# Mutating a minibinder against an HxlR-type helix-turn-helix protein

The target is an HxlR-type helix-turn-helix protein from Bacteroidota.

Target sequence: MRKDNSTNAFNEKQINDSCGMAYSLSIIGGRWKPAILCRLLYGKMRYSDLKKSIANISERMLVAQLRELESEQVVRRIVHPVVPPRVEYELTELGLTMKQMLKAMSEWGNMHRNKVQGTESQIPVDTCI

Starting binder: NPEPQEELAEELREYYRAEAAAAGDDEAGSRAVNADFVELLLYFWDEGQLSDAQLDSLVAMVN

Predicted complex (target, then binder):
């Protein structure tokens, strides 16, 4: 007789592996990756400027998140051979294909906040954050 | 080529300790020192002069 734990784990893995939404969130989901990606929609950014722009992210977390986004081929690193060193990040061509999705998520979030809290948003629609 | 990478990693640790000490209790200065240091680490890592493990260890210093 099969145990319920084995059957449930197998079913959850199959749904997650076959679901485009679940797959997309495995790449860009979480607390930090959407914020990083939204900043880079507006052009390449120096590492230090990106760090300053995202409230409460640690250096360790930002480096780890950027390495993961690089491994997914949606972000790339640009290293300038200058003194002092300058390291920038930008969206790849593949990364730029997320623009409409990220904007739609931001617009829906602004709309939901306005309806649930009863306050009109003052944030411009073209601002991803 | 572990010997040059380990020597560089130790020099970078000493450099950070000096910069962090110079910033003292200035929170804004310390944040700038940390971000500037990580940018320097990413440069050497991109050049192949630091391993992934060395990068992780050095970045952990700037909590």

All structures and binding effects described here are predicted by computer, not measured in a lab.

## Y43L/D46I/V59D

In the binder's second helix, Y43 rests on target V79 and P85, while D46 touches V79 and forms a salt bridge with target R77. In its third helix, V59 contacts target E59, R60 and V63. Does Y43L/D46I/V59D strengthen binding?

Prediction: No, binding gets much weaker.

No reliable bound structure emerges. Placing aspartate beside target E59 may cause repulsion, though any of the mutations could be responsible. The starting binder remains the current lead.

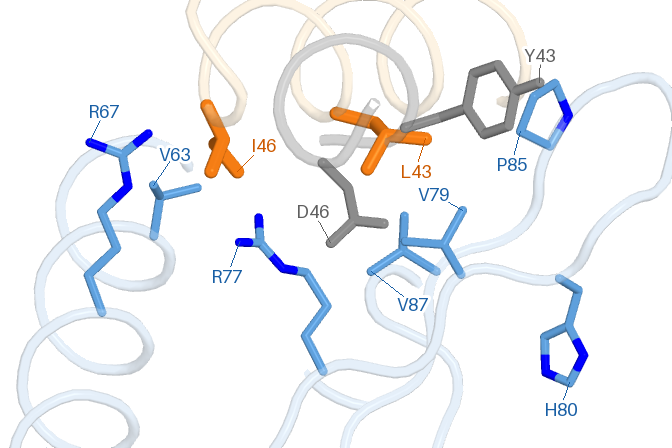
Y43L and D46I near target R77, V79 and P85, with old side chains gray, new ones orange and target residues blue. These views use one predicted model apiece and draw its polar contacts as dashes; the text counts only contacts that most of the models share.

## N63D

The binder's last residue, N63, has no lasting contact with the target. Does N63D bring about stronger binding than the current lead's?

Prediction: Yes, stronger binding results.

The aspartate lies against target R60 and hydrogen-bonds to its backbone, while binder E39 gains a hydrogen bond to target S48. A negative charge probably suits the neighboring arginine better than a neutral amide does. N63D is carried forward.

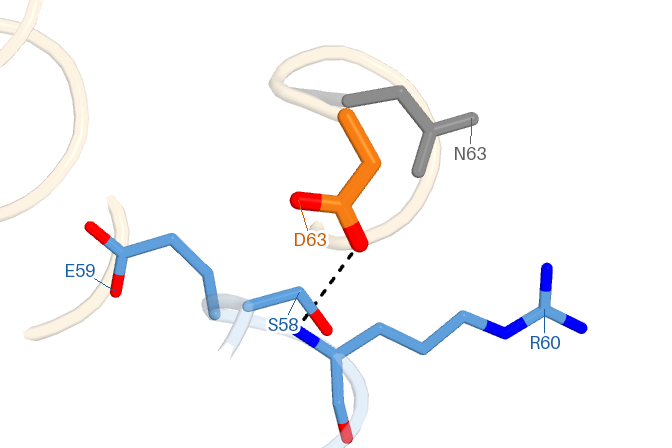
N63D beside target S58, E59 and R60.

## D46P

Binder D46 pairs with target R77 and leans on V79. How does D46P affect binding strength?

Prediction: Binding strength falls sharply.

Proline touches target R77 but gives up the salt bridge and the V79 contact. It also lacks the backbone NH used in helical hydrogen bonds, so it may distort the second helix. The mutation is dropped.

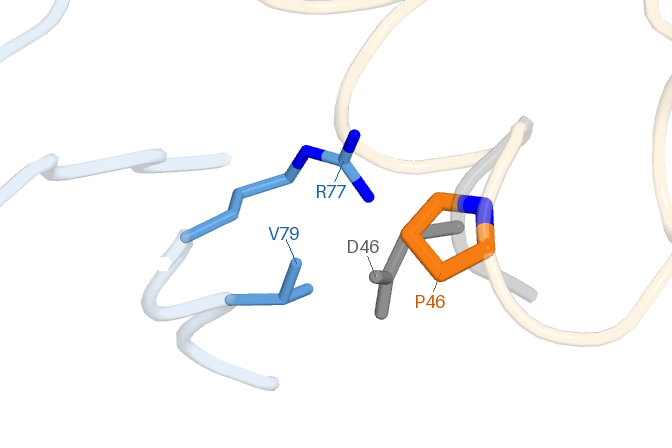
D46P beside target R77 and V79.

## A35L

Binder A35, in the second helix, sits against target S48 and makes a backbone hydrogen bond with target E59. Does A35L strengthen binding?

Prediction: Yes, it strengthens binding.

Leucine loses that bond but reaches target K51 and K52 as well as S48, plausibly benefiting from the lysines' hydrocarbon stems. Other contacts shift too, with binder D56 switching its salt bridge from target R67 to R60. A35L joins the current lead.

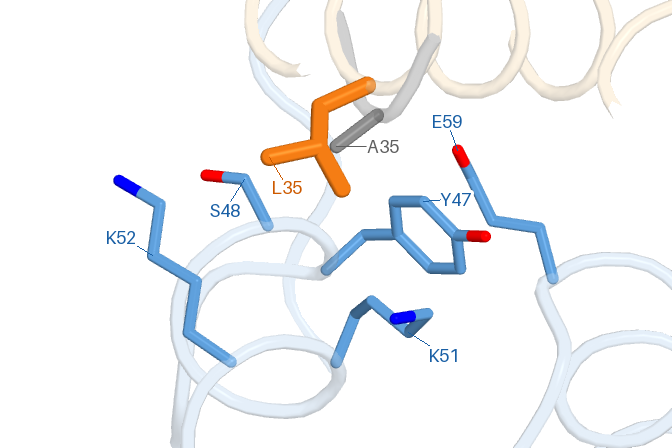
A35L among target S48, K51, K52 and E59.

## V38K/E39Y/D56W

Binder V38 touches target Y47 and E59. Its neighbor E39 pairs with target R46, contacts R86 and V87, and hydrogen-bonds to the V87 backbone. Binder D56 pairs with target R60. Does V38K/E39Y/D56W bind more strongly than the current lead?

Prediction: No, binding weakens greatly.

The binder cannot be placed with confidence. Removing two acids that pair with arginines while adding a positive charge is a likely cause. None of the mutations is kept.

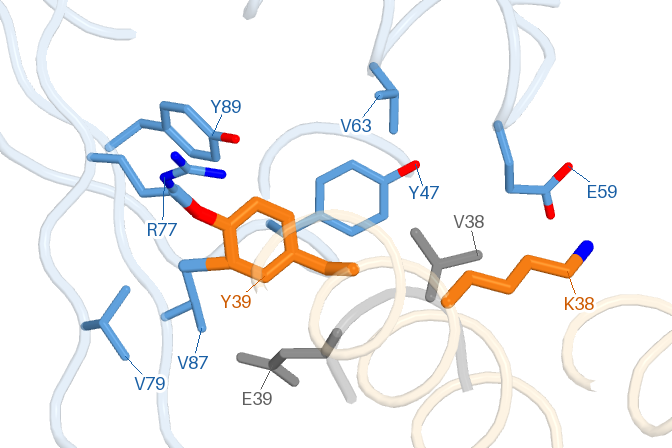
E39Y and V38K near target Y47, E59 and V87.

## E39R

This variant reverses the charge of binder E39, the partner of target R46 and the V87 backbone. What does E39R do to binding strength?

Prediction: Binding strength drops steeply.

Arginine hydrogen-bonds to target S48 but loses all of the glutamate's contacts, probably because target R46 repels it. The current lead keeps E39.

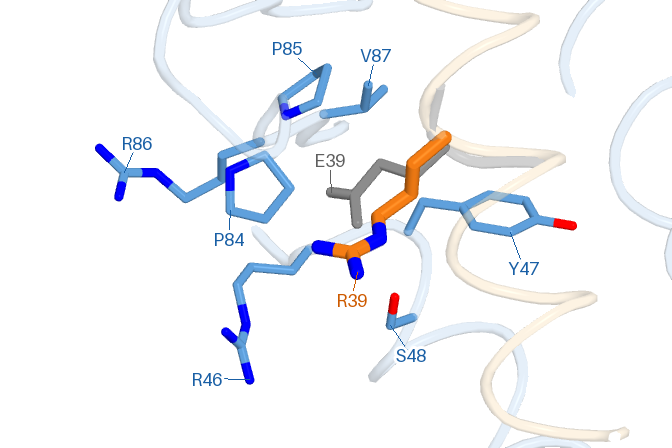
E39R near target R46, S48 and V87.

## L35A/D46S/V62A

Binder L35 lies against target S48, K51 and K52, binder D46 against target R77 and V79, and binder V62 against target E59. Does shrinking all three with L35A/D46S/V62A strengthen binding?

Prediction: Yes, binding gets stronger.

The restored A35 touches target S48 and K51 and regains its backbone bond with E59. Binder S46 hydrogen-bonds to target R77 and still meets V79, while binder A62 only grazes target E59.

Binder E39 also gains contact with target Y47 and hydrogen bonds to the side chain and backbone of S48. Smaller residues may let the helix settle more snugly, but no single mutation can be credited. This variant becomes the current lead.

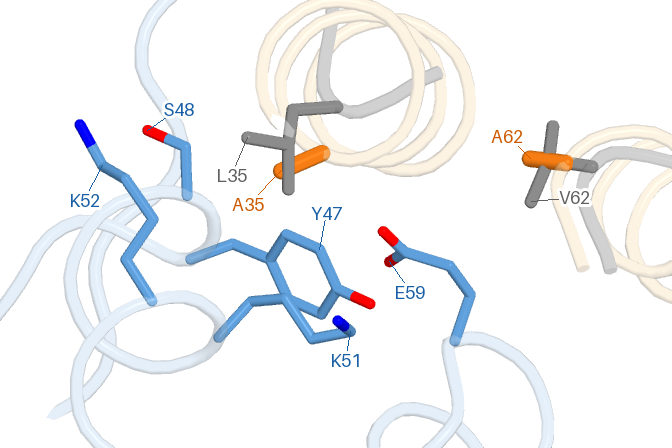
L35A and V62A near target S48, K51, K52 and E59.

## V38Y/L40W/S46W

Along the binder's second helix, V38 meets target Y47 and E59, L40 meets target P85, and S46 meets target R77 and V79. Does V38Y/L40W/S46W bring about stronger binding?

Prediction: No, binding weakens severely.

There is no dependable complex to inspect. Three bulky aromatic side chains may simply crowd the helix off the target. The current lead stands.

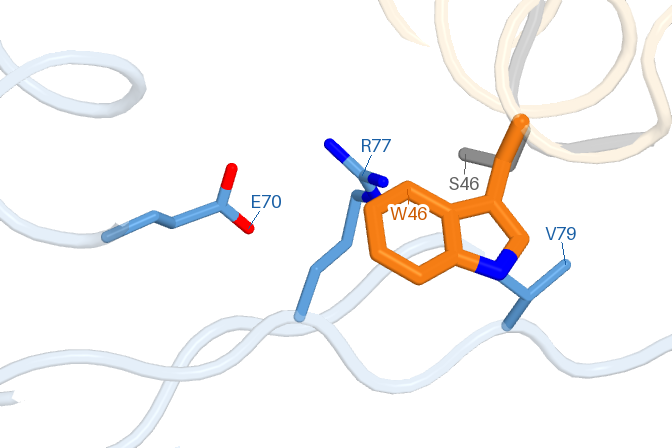
S46W near target E70, R77 and V79, with the variant overlaid on the earlier design's pose.

## E39Q

Binder E39 now pairs with target R46, touches Y47, and hydrogen-bonds to S48 and V87. Glutamine has nearly the same shape without the charge. What is the impact of E39Q?

Prediction: Binding strength decreases.

Glutamine still touches target Y47 and V87, but a bond to the Y47 backbone replaces the salt bridge and earlier hydrogen bonds. Together with E39R, this suggests that the negative charge itself matters. E39 stays.

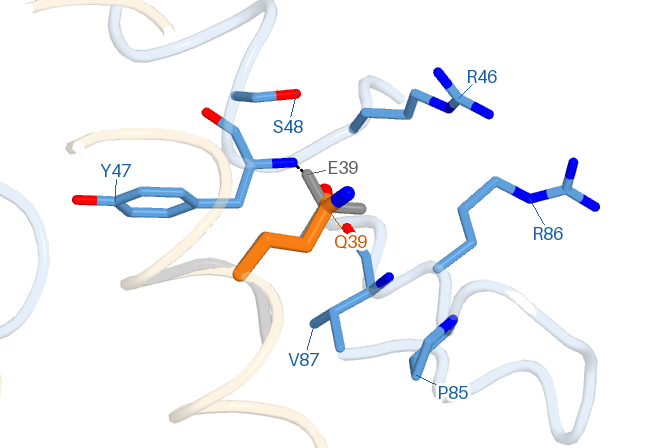
E39Q among target R46, Y47, S48 and V87.

## N34G

Binder N34, in the second helix, only brushes target E59. Does N34G strengthen binding?

Prediction: No, binding stays about the same.

Glycine makes similarly faint contact, so the asparagine side chain seems to add little. The mutation is not adopted.

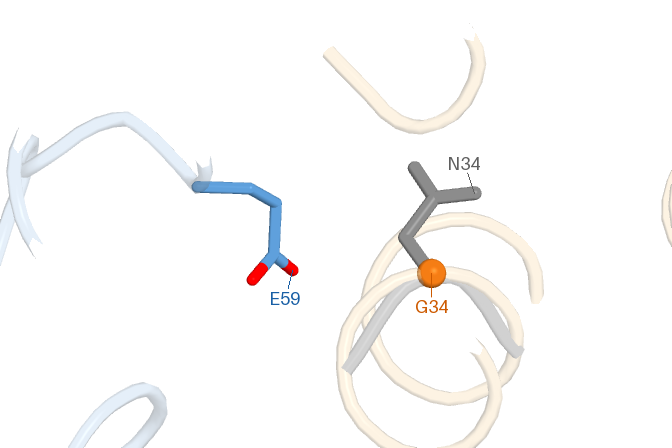
N34G beside target E59.

## R31K/A32D/A35E

Binder R31 skims target E59, binder A32 has no stable partner, and binder A35 fits against target S48, K51 and E59. Does R31K/A32D/A35E bind more strongly than the current lead?

Prediction: No, binding is far weaker.

Binder K31 and D32 make no lasting contacts. Binder E35 forms a backbone hydrogen bond with target S48 and a salt bridge with K52, and binder D36 pairs with target R46. These gains do not explain the result, and the variant is set aside.

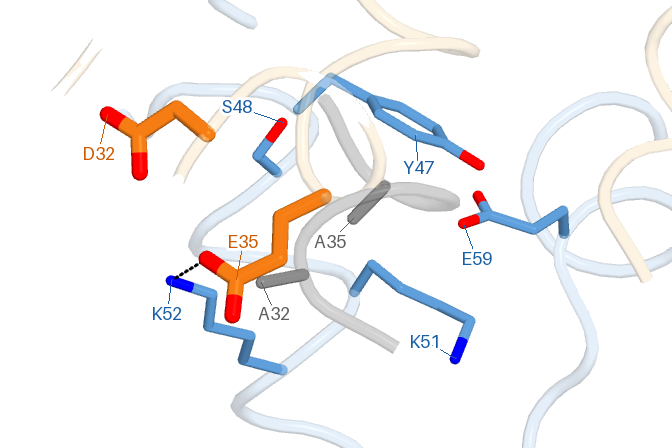
A35E and A32D near target S48, K52 and E59.

## N34L

Here a hydrophobic residue replaces binder N34, which hardly reaches target E59. How does N34L change binding strength?

Prediction: Binding strength decreases greatly.

Leucine presses against target E59, but binder V59 loses target V63, and binder D63 loses its bond to the target R60 backbone. Since glycine is tolerated here, the likely problem is leucine nudging the third helix out of position. N34 is retained.

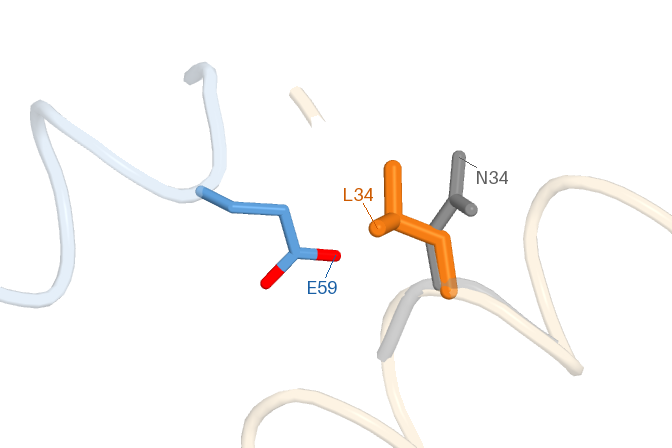
N34L beside target E59.

## L40F/Y43M/D63N

Binder L40 touches target P85, and binder Y43 spans target V79, P81 and P85. Binder D63 now bonds to the backbones of target E59 and R60 and forms a salt bridge with R60. Does L40F/Y43M/D63N strengthen binding?

Prediction: No, binding gets much weaker.

Phenylalanine keeps target P85, methionine loses P81, and asparagine merely brushes S58. Undoing the earlier N63D gain probably contributes, though the other mutations may share the blame. All three are discarded.

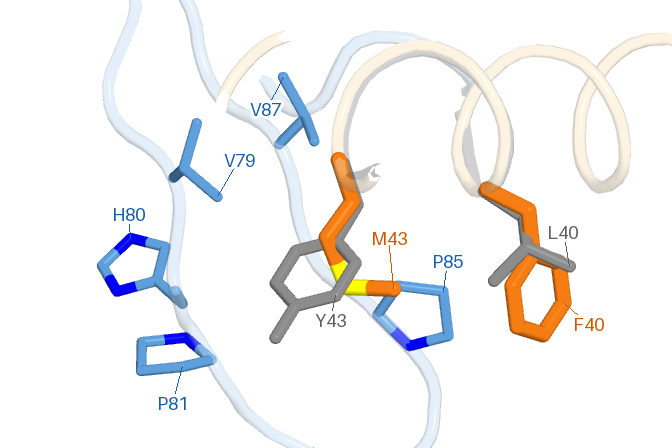
Y43M and L40F near target V79, P81 and P85.

## D63Y

Binder D63 holds the end of the chain against target E59 and R60. Does D63Y bring about stronger binding?

Prediction: No, binding weakens.

Tyrosine finds no steady partner, supporting the idea that a small acid suits this spot beside an arginine. D63 stays.

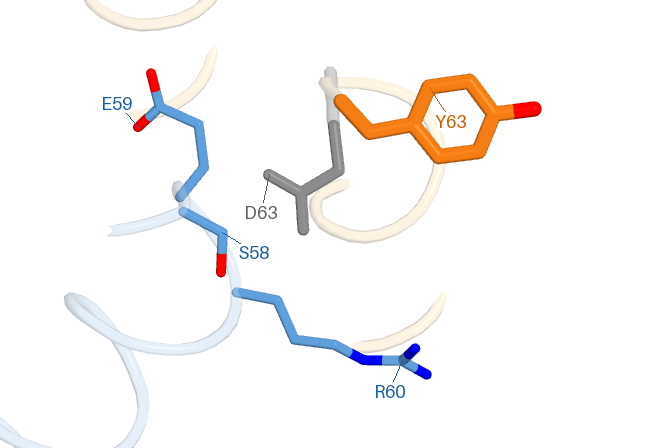
D63Y beside target S58, E59 and R60.

## R31K/A35D/V59W

Binder R31, A35 and V59 all border target E59, the first only faintly. A35 also touches target S48 and K51, and V59 touches target R60 and V63. What is the impact of R31K/A35D/V59W?

Prediction: Binding strength falls a long way.

No trustworthy bound arrangement is found. Aspartate may repel target E59 and tryptophan may be too large, but their effects cannot be separated. The current lead is unchanged.

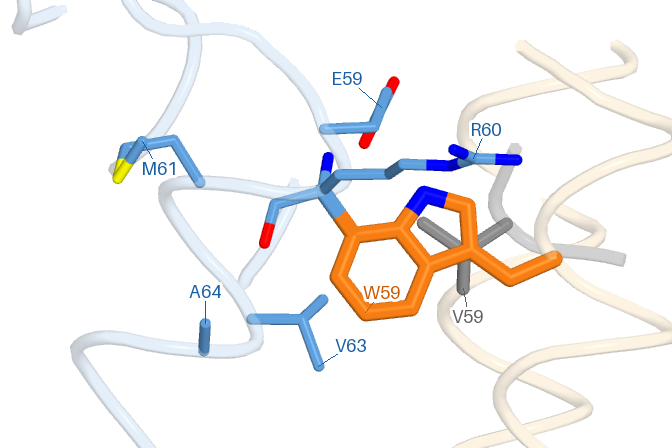
V59W near target E59, R60 and V63.

## A53R

Binder A53, in the third helix, makes no consistent contact with the target. Does A53R strengthen binding?

Prediction: No, binding stays about the same.

Arginine does not engage the target either, which probably explains why its size and charge are tolerated. It is not carried forward.

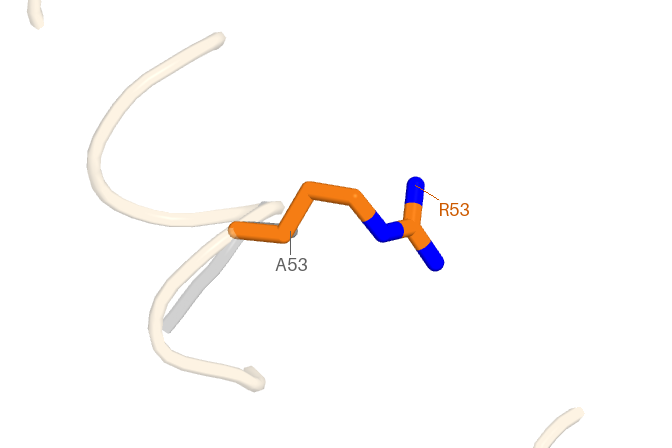
A53R, with no target residue close enough to draw.

## E47G

Binder E47, late in the second helix, just grazes target V79. Does E47G bind more strongly than the current lead?

Prediction: No, binding roughly matches it.

Glycine has no stable contact. Binder Y43 loses target P81 and binder S46 loses target V79, apparently at little cost. The current lead keeps E47.

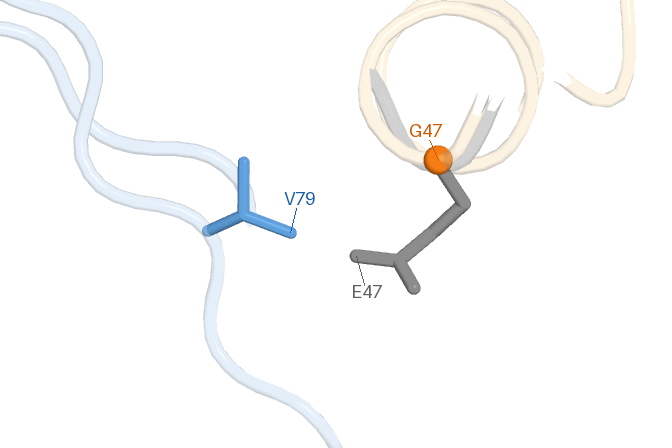
E47G beside target V79.

## The final design: D46S/V62A/N63D

The best design comes from the L35A/D46S/V62A variant, which inherits N63D and returns position 35 to its original alanine. It is predicted to bind far more strongly than the starting binder, through a confidently modelled interface.

Final sequence: NPEPQEELAEELREYYRAEAAAAGDDEAGSRAVNADFVELLLYFWSEGQLSDAQLDSLVAMAD

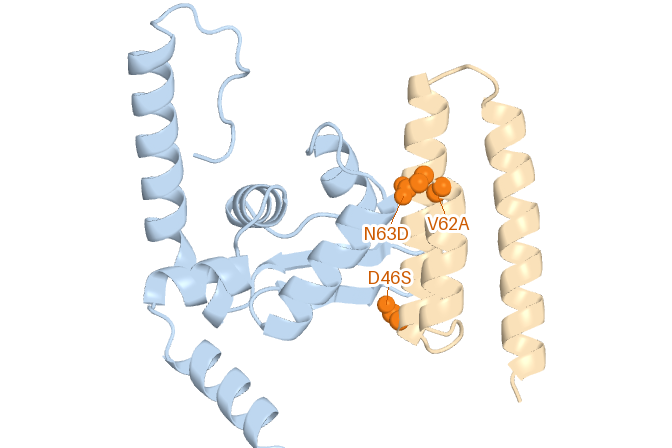
The final complex, with the target pale blue, the binder pale orange and side chains that differ from the start as orange spheres.

## What this target wants from a binder

The predictions favor acids at two binder positions. Glutamate at 39 pairs with target R46 and hydrogen-bonds to S48 and V87, while aspartate at 63 grips target R60 and the nearby backbone. Binder D52 and D56 also pair with target R67, though neither is tested alone.

Close packing supplies the rest of the modelled interface. Binder V38 and L42 meet target Y47, binder L40 and Y43 cover target P85, binder W45 lies against target R67 and R77, and binder V59 meets target V63. Small residues at binder positions 35, 46 and 62 are favored as a set, with serine at 46 keeping a polar link to target R77. Leucine at 35 also helps in an earlier lead, so the best size there may depend on context.

The predictions argue against neutralizing or reversing the charge at 39, tyrosine at 63, proline at 46 and leucine at 34. Combinations that put charged or bulky residues in place of the valines at 38 and 59 also fare poorly. A new contact is no guarantee of stronger predicted binding, so check what each mutation does to the rest of the interface.